Engineer: The target is a YgiT-type zinc finger domain from Eubacteriales: MNCICDNCKQEIQIEAKDIKLKSIDELMVNVTYFECSRCNKKYIVSCVDKYILKEQRRYLKLGRGNGKYEATIKALKNMKIHSDRLKYKVISLL

The starting design is a 68-residue minibinder: MKNYADIPKSELEGMFRDVALMAKKDGSEMAKKFADLLLELLDSKIPDDFSEKEMIIIVGLFVYVLVN

A model of the two together, with the target as the first chain:
Amino acid sequence: MNCICDNCKQEIQIEAKDIKLKSIDELMVNVTYFECSRCNKKYIVSCVDKYILKEQRRYLKLGRGNGKYEATIKALKNMKIHSDRLKYKVISLL
Amino acid sequence: MKNYADIPKSELEGMFRDVALMAKKDGSEMAKKFADLLLELLDSKIPDDFSEKEMIIIVGLFVYVLVN
């Protein structure tokens, strides 16, 4: 995929092979990230802990039906809030 | 941290693919781009050949696509 690095203002190409993993044992979090090929700035894609894994499994089992639309939307919102909070905690640990 | 060890990798691949395809249709511009990366990775090998590390990366991409 192509995007513009907000640090060096250059267009960069990102492939699946460029996606890296950092496991932070003290927080029990897996961080998926990539680096700008031009300036090496790190960009967090997602942070995953046990809570996020449980909510993903719940979503996958529920997401095949239309029975609990409001619960599904709330679960997605809660996962985003939790994931964004994790990003704040881990940004300095990369 | 545990992956989805109790679900066959071929079943997980199908579930992740379905969500990625939905995001390519209806997602934000960045979610569409990361859905393409997820599909590229899912297509790169037979599901049972993914290592634990690769599965964790796939799950990380899936989280981004799912919530954005």

Where does it sit?

Analyst: Binder helix 3 runs across the target's strands, including Leu21, Ser46 and Val48, to the helices bearing Gln56 and Met79. Helix 2 meets target Met1 and Ile14, while the opening loop lies along target Leu53 and Arg57. All structures and outcomes here are computed, with no experimental check.

Engineer: In the binder, what about isoleucine 57 to tryptophan with glycine 60 to alanine?

Analyst: Ile57 rests against target Ile19 and Leu21, and Gly60's backbone hydrogen-bonds to target Ser46. The pair is predicted to be very damaging, leaving no reliable binding mode. Either larger side chain may crowd the strands.

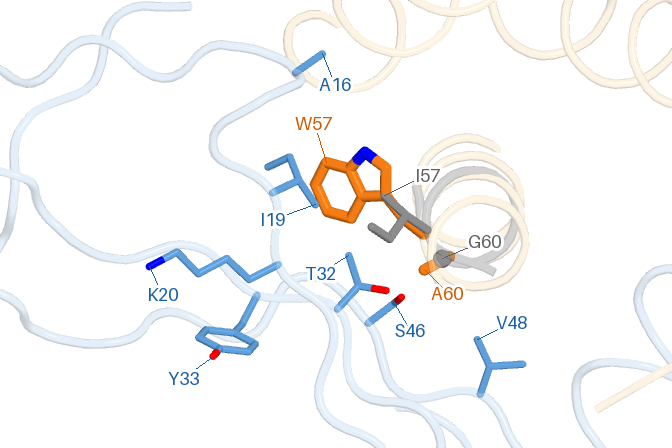
Isoleucine 57 to tryptophan and glycine 60 to alanine, overlaid on the earlier pose near target Ile19 and Ser46, with old side chains gray, new ones orange and target residues blue. Throughout, dashed lines are the polar contacts of just the one model drawn; the discussion ignores those that don't recur across predictions.

Engineer: And leucine 41 to tyrosine?

Analyst: Leu41 only grazes target Ala16. Predicted binding is essentially unchanged. Tyrosine makes fuller contact with that alanine, apparently adding little.

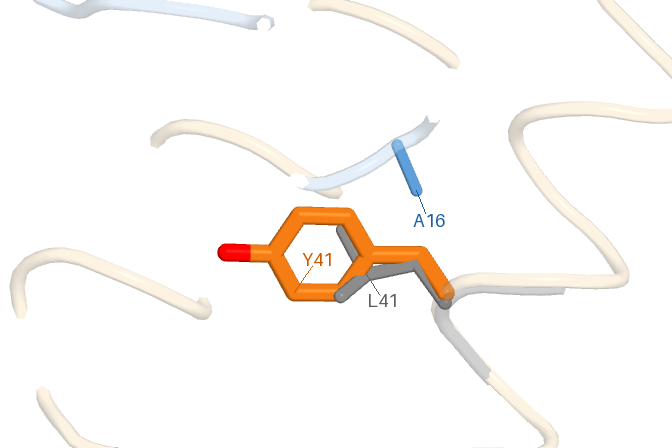
Leucine 41 to tyrosine, beside target Ala16.

Engineer: Tyrosine 4 to phenylalanine, with methionine 15 to phenylalanine?

Analyst: Tyr4 lies against target Gln56 and Arg57, hydrogen-bonding to the glutamine, while Met15 touches target Leu60. This variant is a far poorer predicted binder and cannot be placed confidently. Losing the hydroxyl could be responsible, as could a rigid ring at 15.

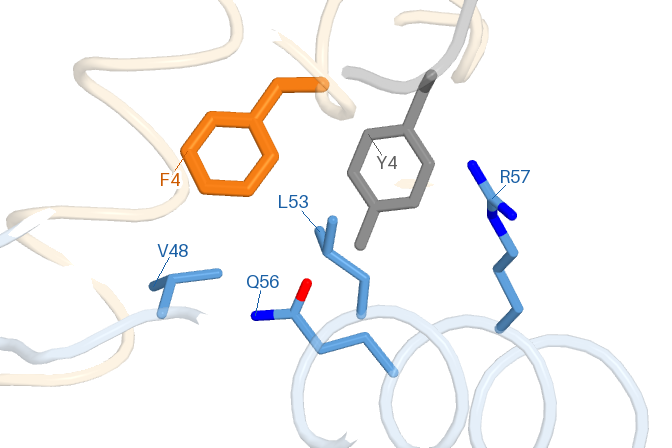
Tyrosine 4 to phenylalanine, near target Gln56 and Arg57.

Engineer: Lysine 33 to glutamine, with glycine 60 to alanine?

Analyst: Lys33 contacts target Met1 and hydrogen-bonds to the target's Asn2 backbone; Gly60 bonds to target Ser46. Predicted binding is much weaker, with no dependable pose. Alanine 60 is shared with the first variant, so it is the suspect, though not isolated.

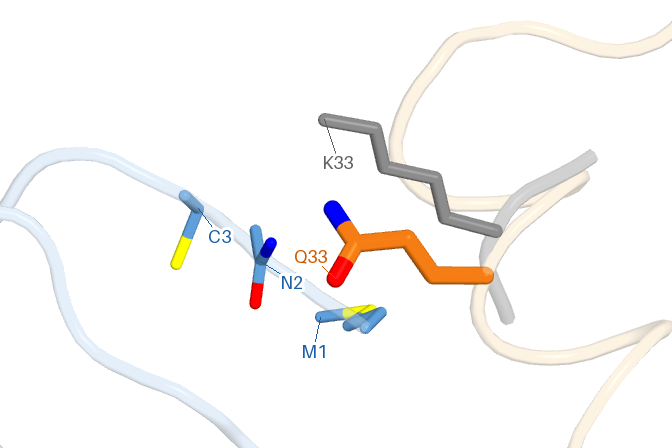
Lysine 33 to glutamine, overlaid on the earlier pose near target Met1 and Asn2.

Engineer: How about lysine 2 to leucine?

Analyst: Lys2 brushes target Leu53. The mutation is predicted to be harmless, and the start remains the running best. Leucine settles onto Leu53, but binder Met1 leaves target Asn30, Val48 and Leu53, perhaps an even trade.

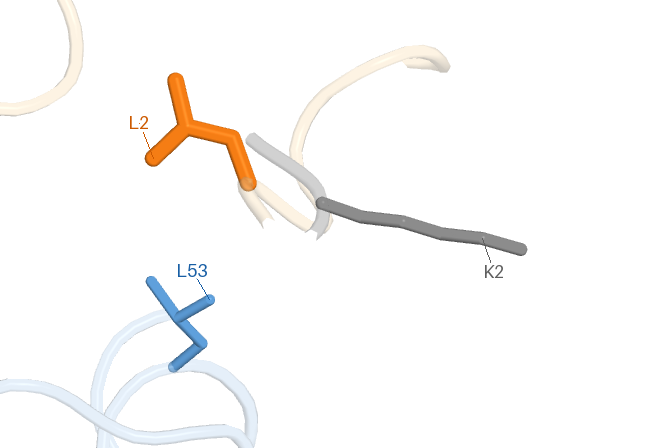
Lysine 2 to leucine, beside target Leu53.

Engineer: Methionine 1 to threonine, asparagine 3 to glutamate and isoleucine 56 to leucine together?

Analyst: Binder Met1 covers a target patch including Asn30, Val48 and Leu53, Asn3 has no stable partner, and Ile56 touches target Leu21 and Asn30. The combination is predicted to be advantageous and becomes the running best. Thr1 keeps only Leu53, and Leu56 only Leu21. Glu3, however, lies along target Lys50, Leu53 and Lys54, with a backbone hydrogen bond to Arg57. An acid plausibly suits this basic stretch, although credit cannot be divided.

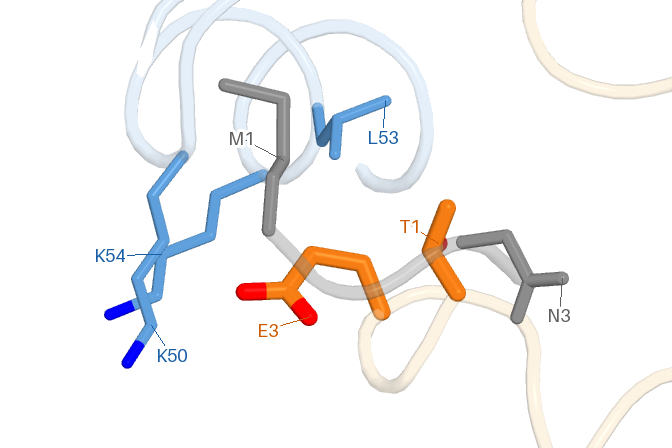
Methionine 1 to threonine and asparagine 3 to glutamate, near target Lys50, Leu53 and Lys54, with the old binder overlaid on the new pose.

Engineer: Methionine 15 to tryptophan, glycine 60 to asparagine and tyrosine 64 to isoleucine?

Analyst: Met15 now touches target Leu60 and Arg64, Gly60 bonds to target Ser46, and Tyr64 covers target Val45. This set is predicted to be very harmful. Asn60 adds hydrogen bonds to target Thr32 and Ser46, but Trp15 loses Arg64 and binder Leu61 leaves target Ile19. A side chain at 60 may disturb how the helix seats.

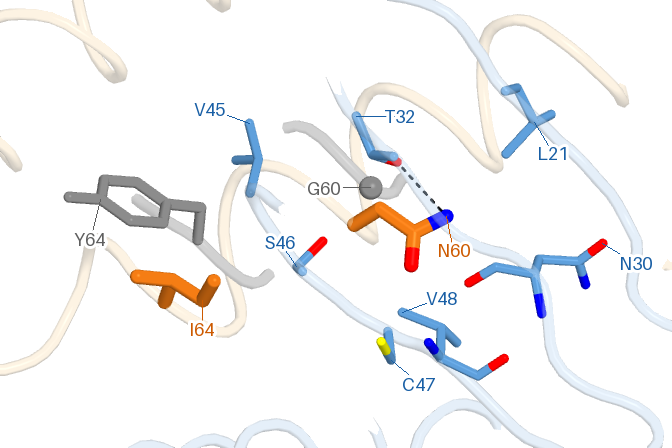
Glycine 60 to asparagine and tyrosine 64 to isoleucine, near target Thr32, Val45 and Ser46.

Engineer: What does leucine 41 to tyrosine do on this running best?

Analyst: Leu41 still hardly reaches target Ala16. Predicted binding again holds level despite tyrosine's closer contact, suggesting a peripheral position.

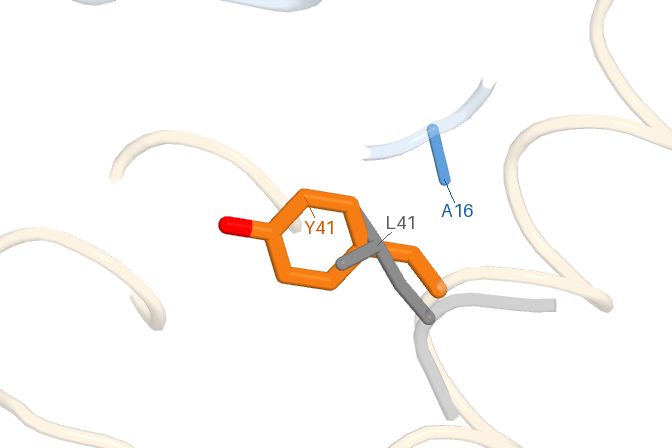
Leucine 41 to tyrosine, with target Ala16.

Engineer: Valine 63 to asparagine?

Analyst: Val63 sits among target Ser46, Val48, Ile52 and Gln56. This single mutation is predicted to be helpful and is carried forward. Asparagine gives up Ile52 but hydrogen-bonds to target Gln56 and Ser83, so its amide probably satisfies polar groups that valine cannot. Binder Tyr4 also gains target Leu53, and binder Val59 gains target Val48.

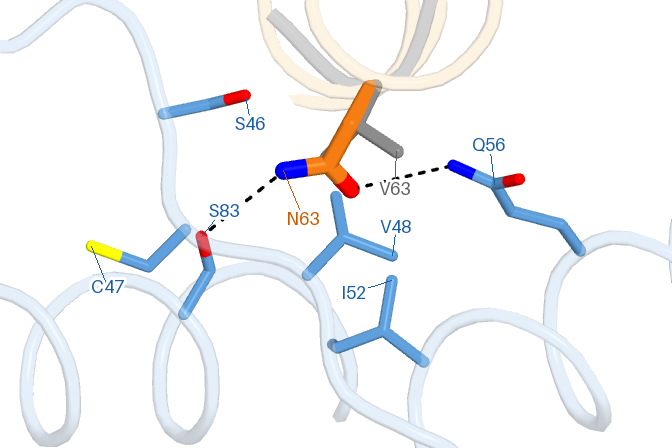
Valine 63 to asparagine, among target Ser46, Val48, Gln56 and Ser83.

Engineer: Tyrosine 4 to threonine, phenylalanine 16 to valine and phenylalanine 62 to glutamine?

Analyst: Tyr4 contacts target Leu53, Gln56, Arg57 and Leu60, Phe16 skims target Leu60, and Phe62 covers target Gln56 and Leu60. Predicted binding is weaker. The replacements make faint contact at most, and binder Thr1 and Glu3 lose packing, although binder Val59 gains a backbone hydrogen bond to Gln56. Removing the rings likely uncovers this target helix.

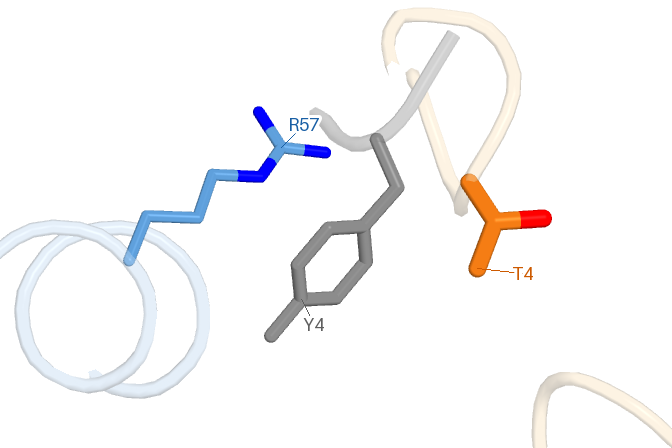
Tyrosine 4 to threonine, near target Arg57, with the old binder overlaid on the new pose.

Engineer: Threonine 1 to methionine, with asparagine 63 to glutamine?

Analyst: Thr1 touches target Leu53, and Asn63 bonds to target Gln56 and Ser83. This is a better predicted binder and the new running best. Gln63 loses Ser83, keeps the Gln56 bond and reaches target Ile52, while binder Met1 merely brushes Leu53. Glutamine's length may combine valine's packing with asparagine's polarity, though methionine could contribute.

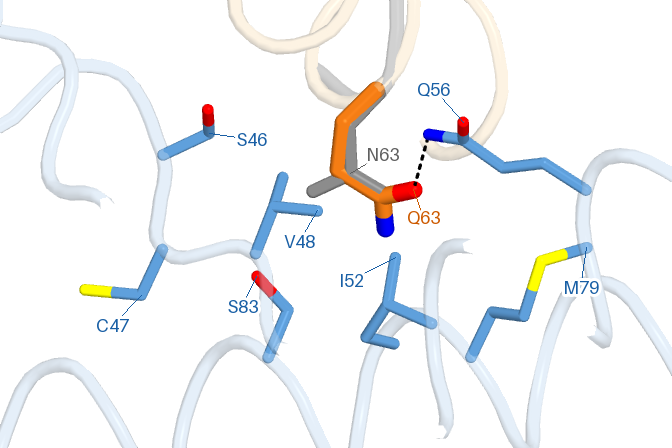
Asparagine 63 to glutamine, near target Ile52, Gln56 and Ser83.

Engineer: Leucine 56 to glutamine, with valine 67 to leucine?

Analyst: Leu56 meets target Leu21, and Val67 meets target Met79 and Lys80. The pair is predicted to be tolerated, without gain. The glutamine keeps Leu21 and Leu67 adds target Leu76, possibly offset by binder Asn68 losing its hydrogen bond to Lys80.

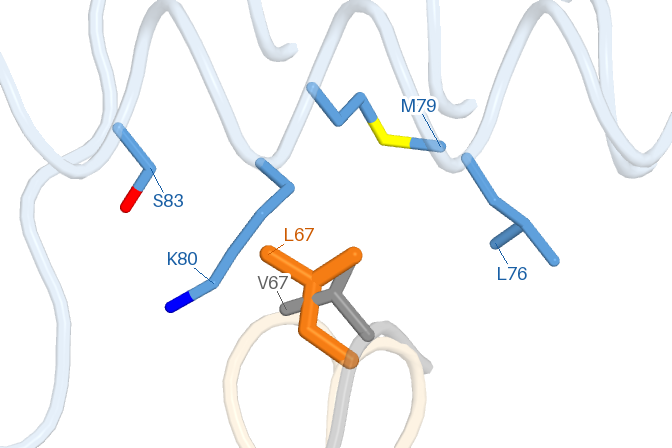
Valine 67 to leucine, near target Leu76, Met79 and Lys80.

Engineer: And leucine 56 to lysine?

Analyst: Leu56 leans on target Leu21. Predicted binding stays about the same. Lysine touches target Leu21 and Asn30, its hydrocarbon stem presumably standing in for leucine.

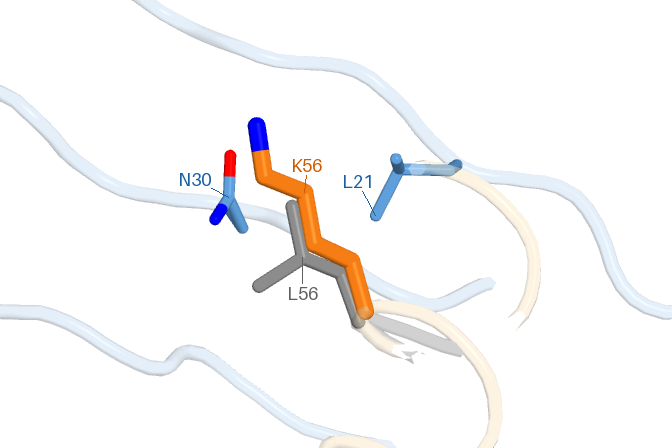
Leucine 56 to lysine, beside target Leu21 and Asn30.

Engineer: Phenylalanine 34 to glutamine, with glutamine 63 to lysine?

Analyst: Binder Phe34 covers target Met1 and Val45, while Gln63 bonds to target Gln56 beside Val48 and Ile52. Predicted binding is far weaker, and no trustworthy pose emerges. Burying a charge at 63 is a plausible cause, though polarity at 34 may also hurt.

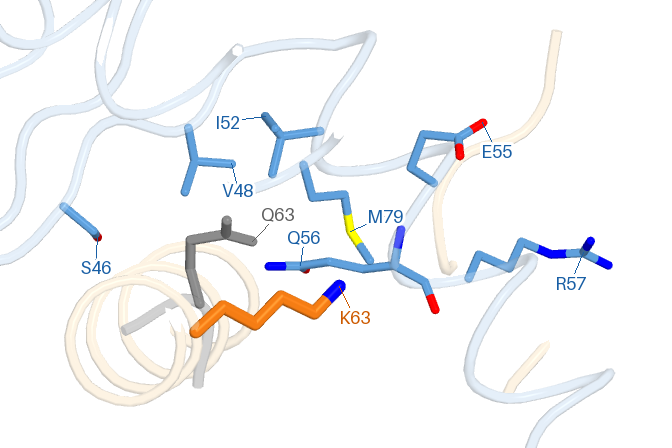
Glutamine 63 to lysine, overlaid on the earlier pose near target Val48, Ile52 and Gln56.

Engineer: Isoleucine 7 to valine, with leucine 37 to phenylalanine?

Analyst: Ile7 touches target Lys61, and Leu37 nestles among target Met1, Ile14, Glu15 and Ile19. The variant is predicted to be harmless but no better. Phe37 adds target Ala16, Val7 only grazes target Arg57, and binder Lys33 loses its hydrogen bond. Gains and losses may cancel.

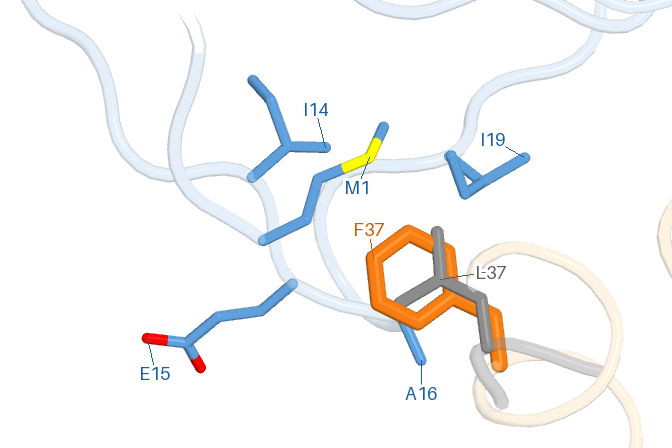
Leucine 37 to phenylalanine, among target Met1, Ile14, Ala16 and Ile19.

Engineer: Phenylalanine 34 to valine?

Analyst: The ring rests on target Met1 and Val45. Predicted binding is comparable, although valine scarcely reaches either, so the ring seems dispensable.

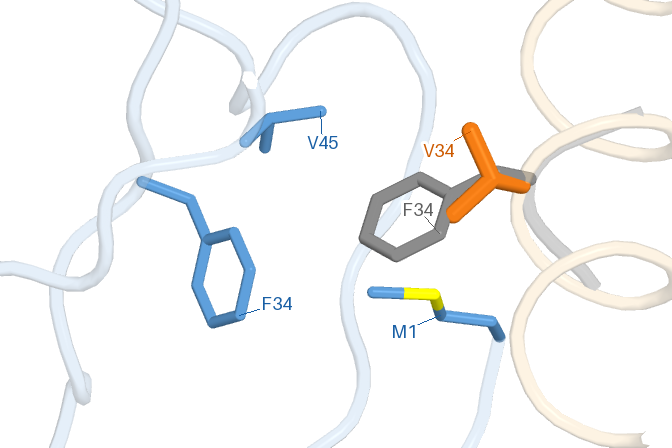
Phenylalanine 34 to valine, near target Met1, Phe34 and Val45.

Engineer: Phenylalanine 34 to tyrosine, with leucine 56 to isoleucine?

Analyst: Binder Phe34 contacts target Met1 and Val45, and Leu56 contacts target Leu21. The pair is predicted to be tolerated, leaving the running best unchanged. Tyrosine adds the target's own Phe34 and isoleucine adds target Asn30, perhaps balanced by binder Leu61 losing target Ile19.

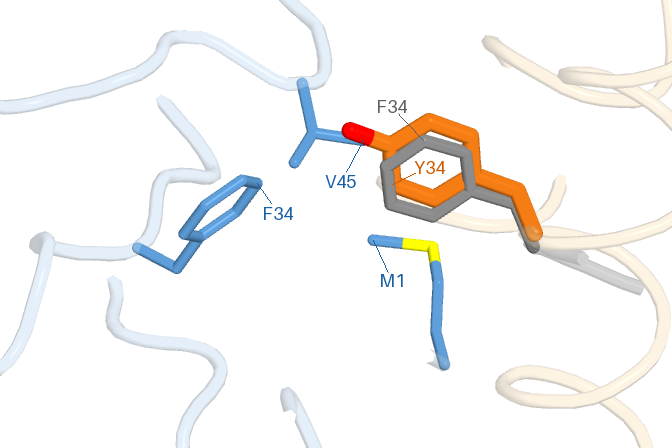
Phenylalanine 34 to tyrosine, near target Met1, Phe34 and Val45.

Engineer: Which variant ranks highest overall?

Analyst: The one carrying asparagine 3 to glutamate, isoleucine 56 to leucine and valine 63 to glutamine, a far better predicted binder than the start: MKEYADIPKSELEGMFRDVALMAKKDGSEMAKKFADLLLELLDSKIPDDFSEKEMLIIVGLFQYVLVN

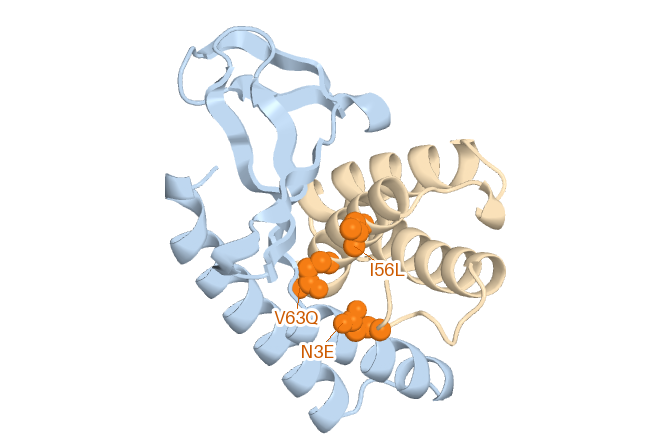
The final complex, with the target pale blue, the binder pale orange and side chains differing from the start as orange spheres.

Engineer: What does this target want from a binder?

Analyst: The predictions favor a closely seated helix 3, with glycine at 60, nonpolar packing from binder Ile57, Leu61, Leu66 and Val67, and a neutral amide at 63 bonding to target Gln56. They also favor binder Glu3 near the target's lysines, with binder Tyr4, Met15 and Phe62 around target Leu60. Binder positions 41 and 56 are permissive, and 34 accepts valine or an aromatic ring. They disfavor a side chain at 60, lysine at 63, bulky rings at 15 or 57, and replacing Tyr4 or Phe62, though each of those warnings rests on combined mutations.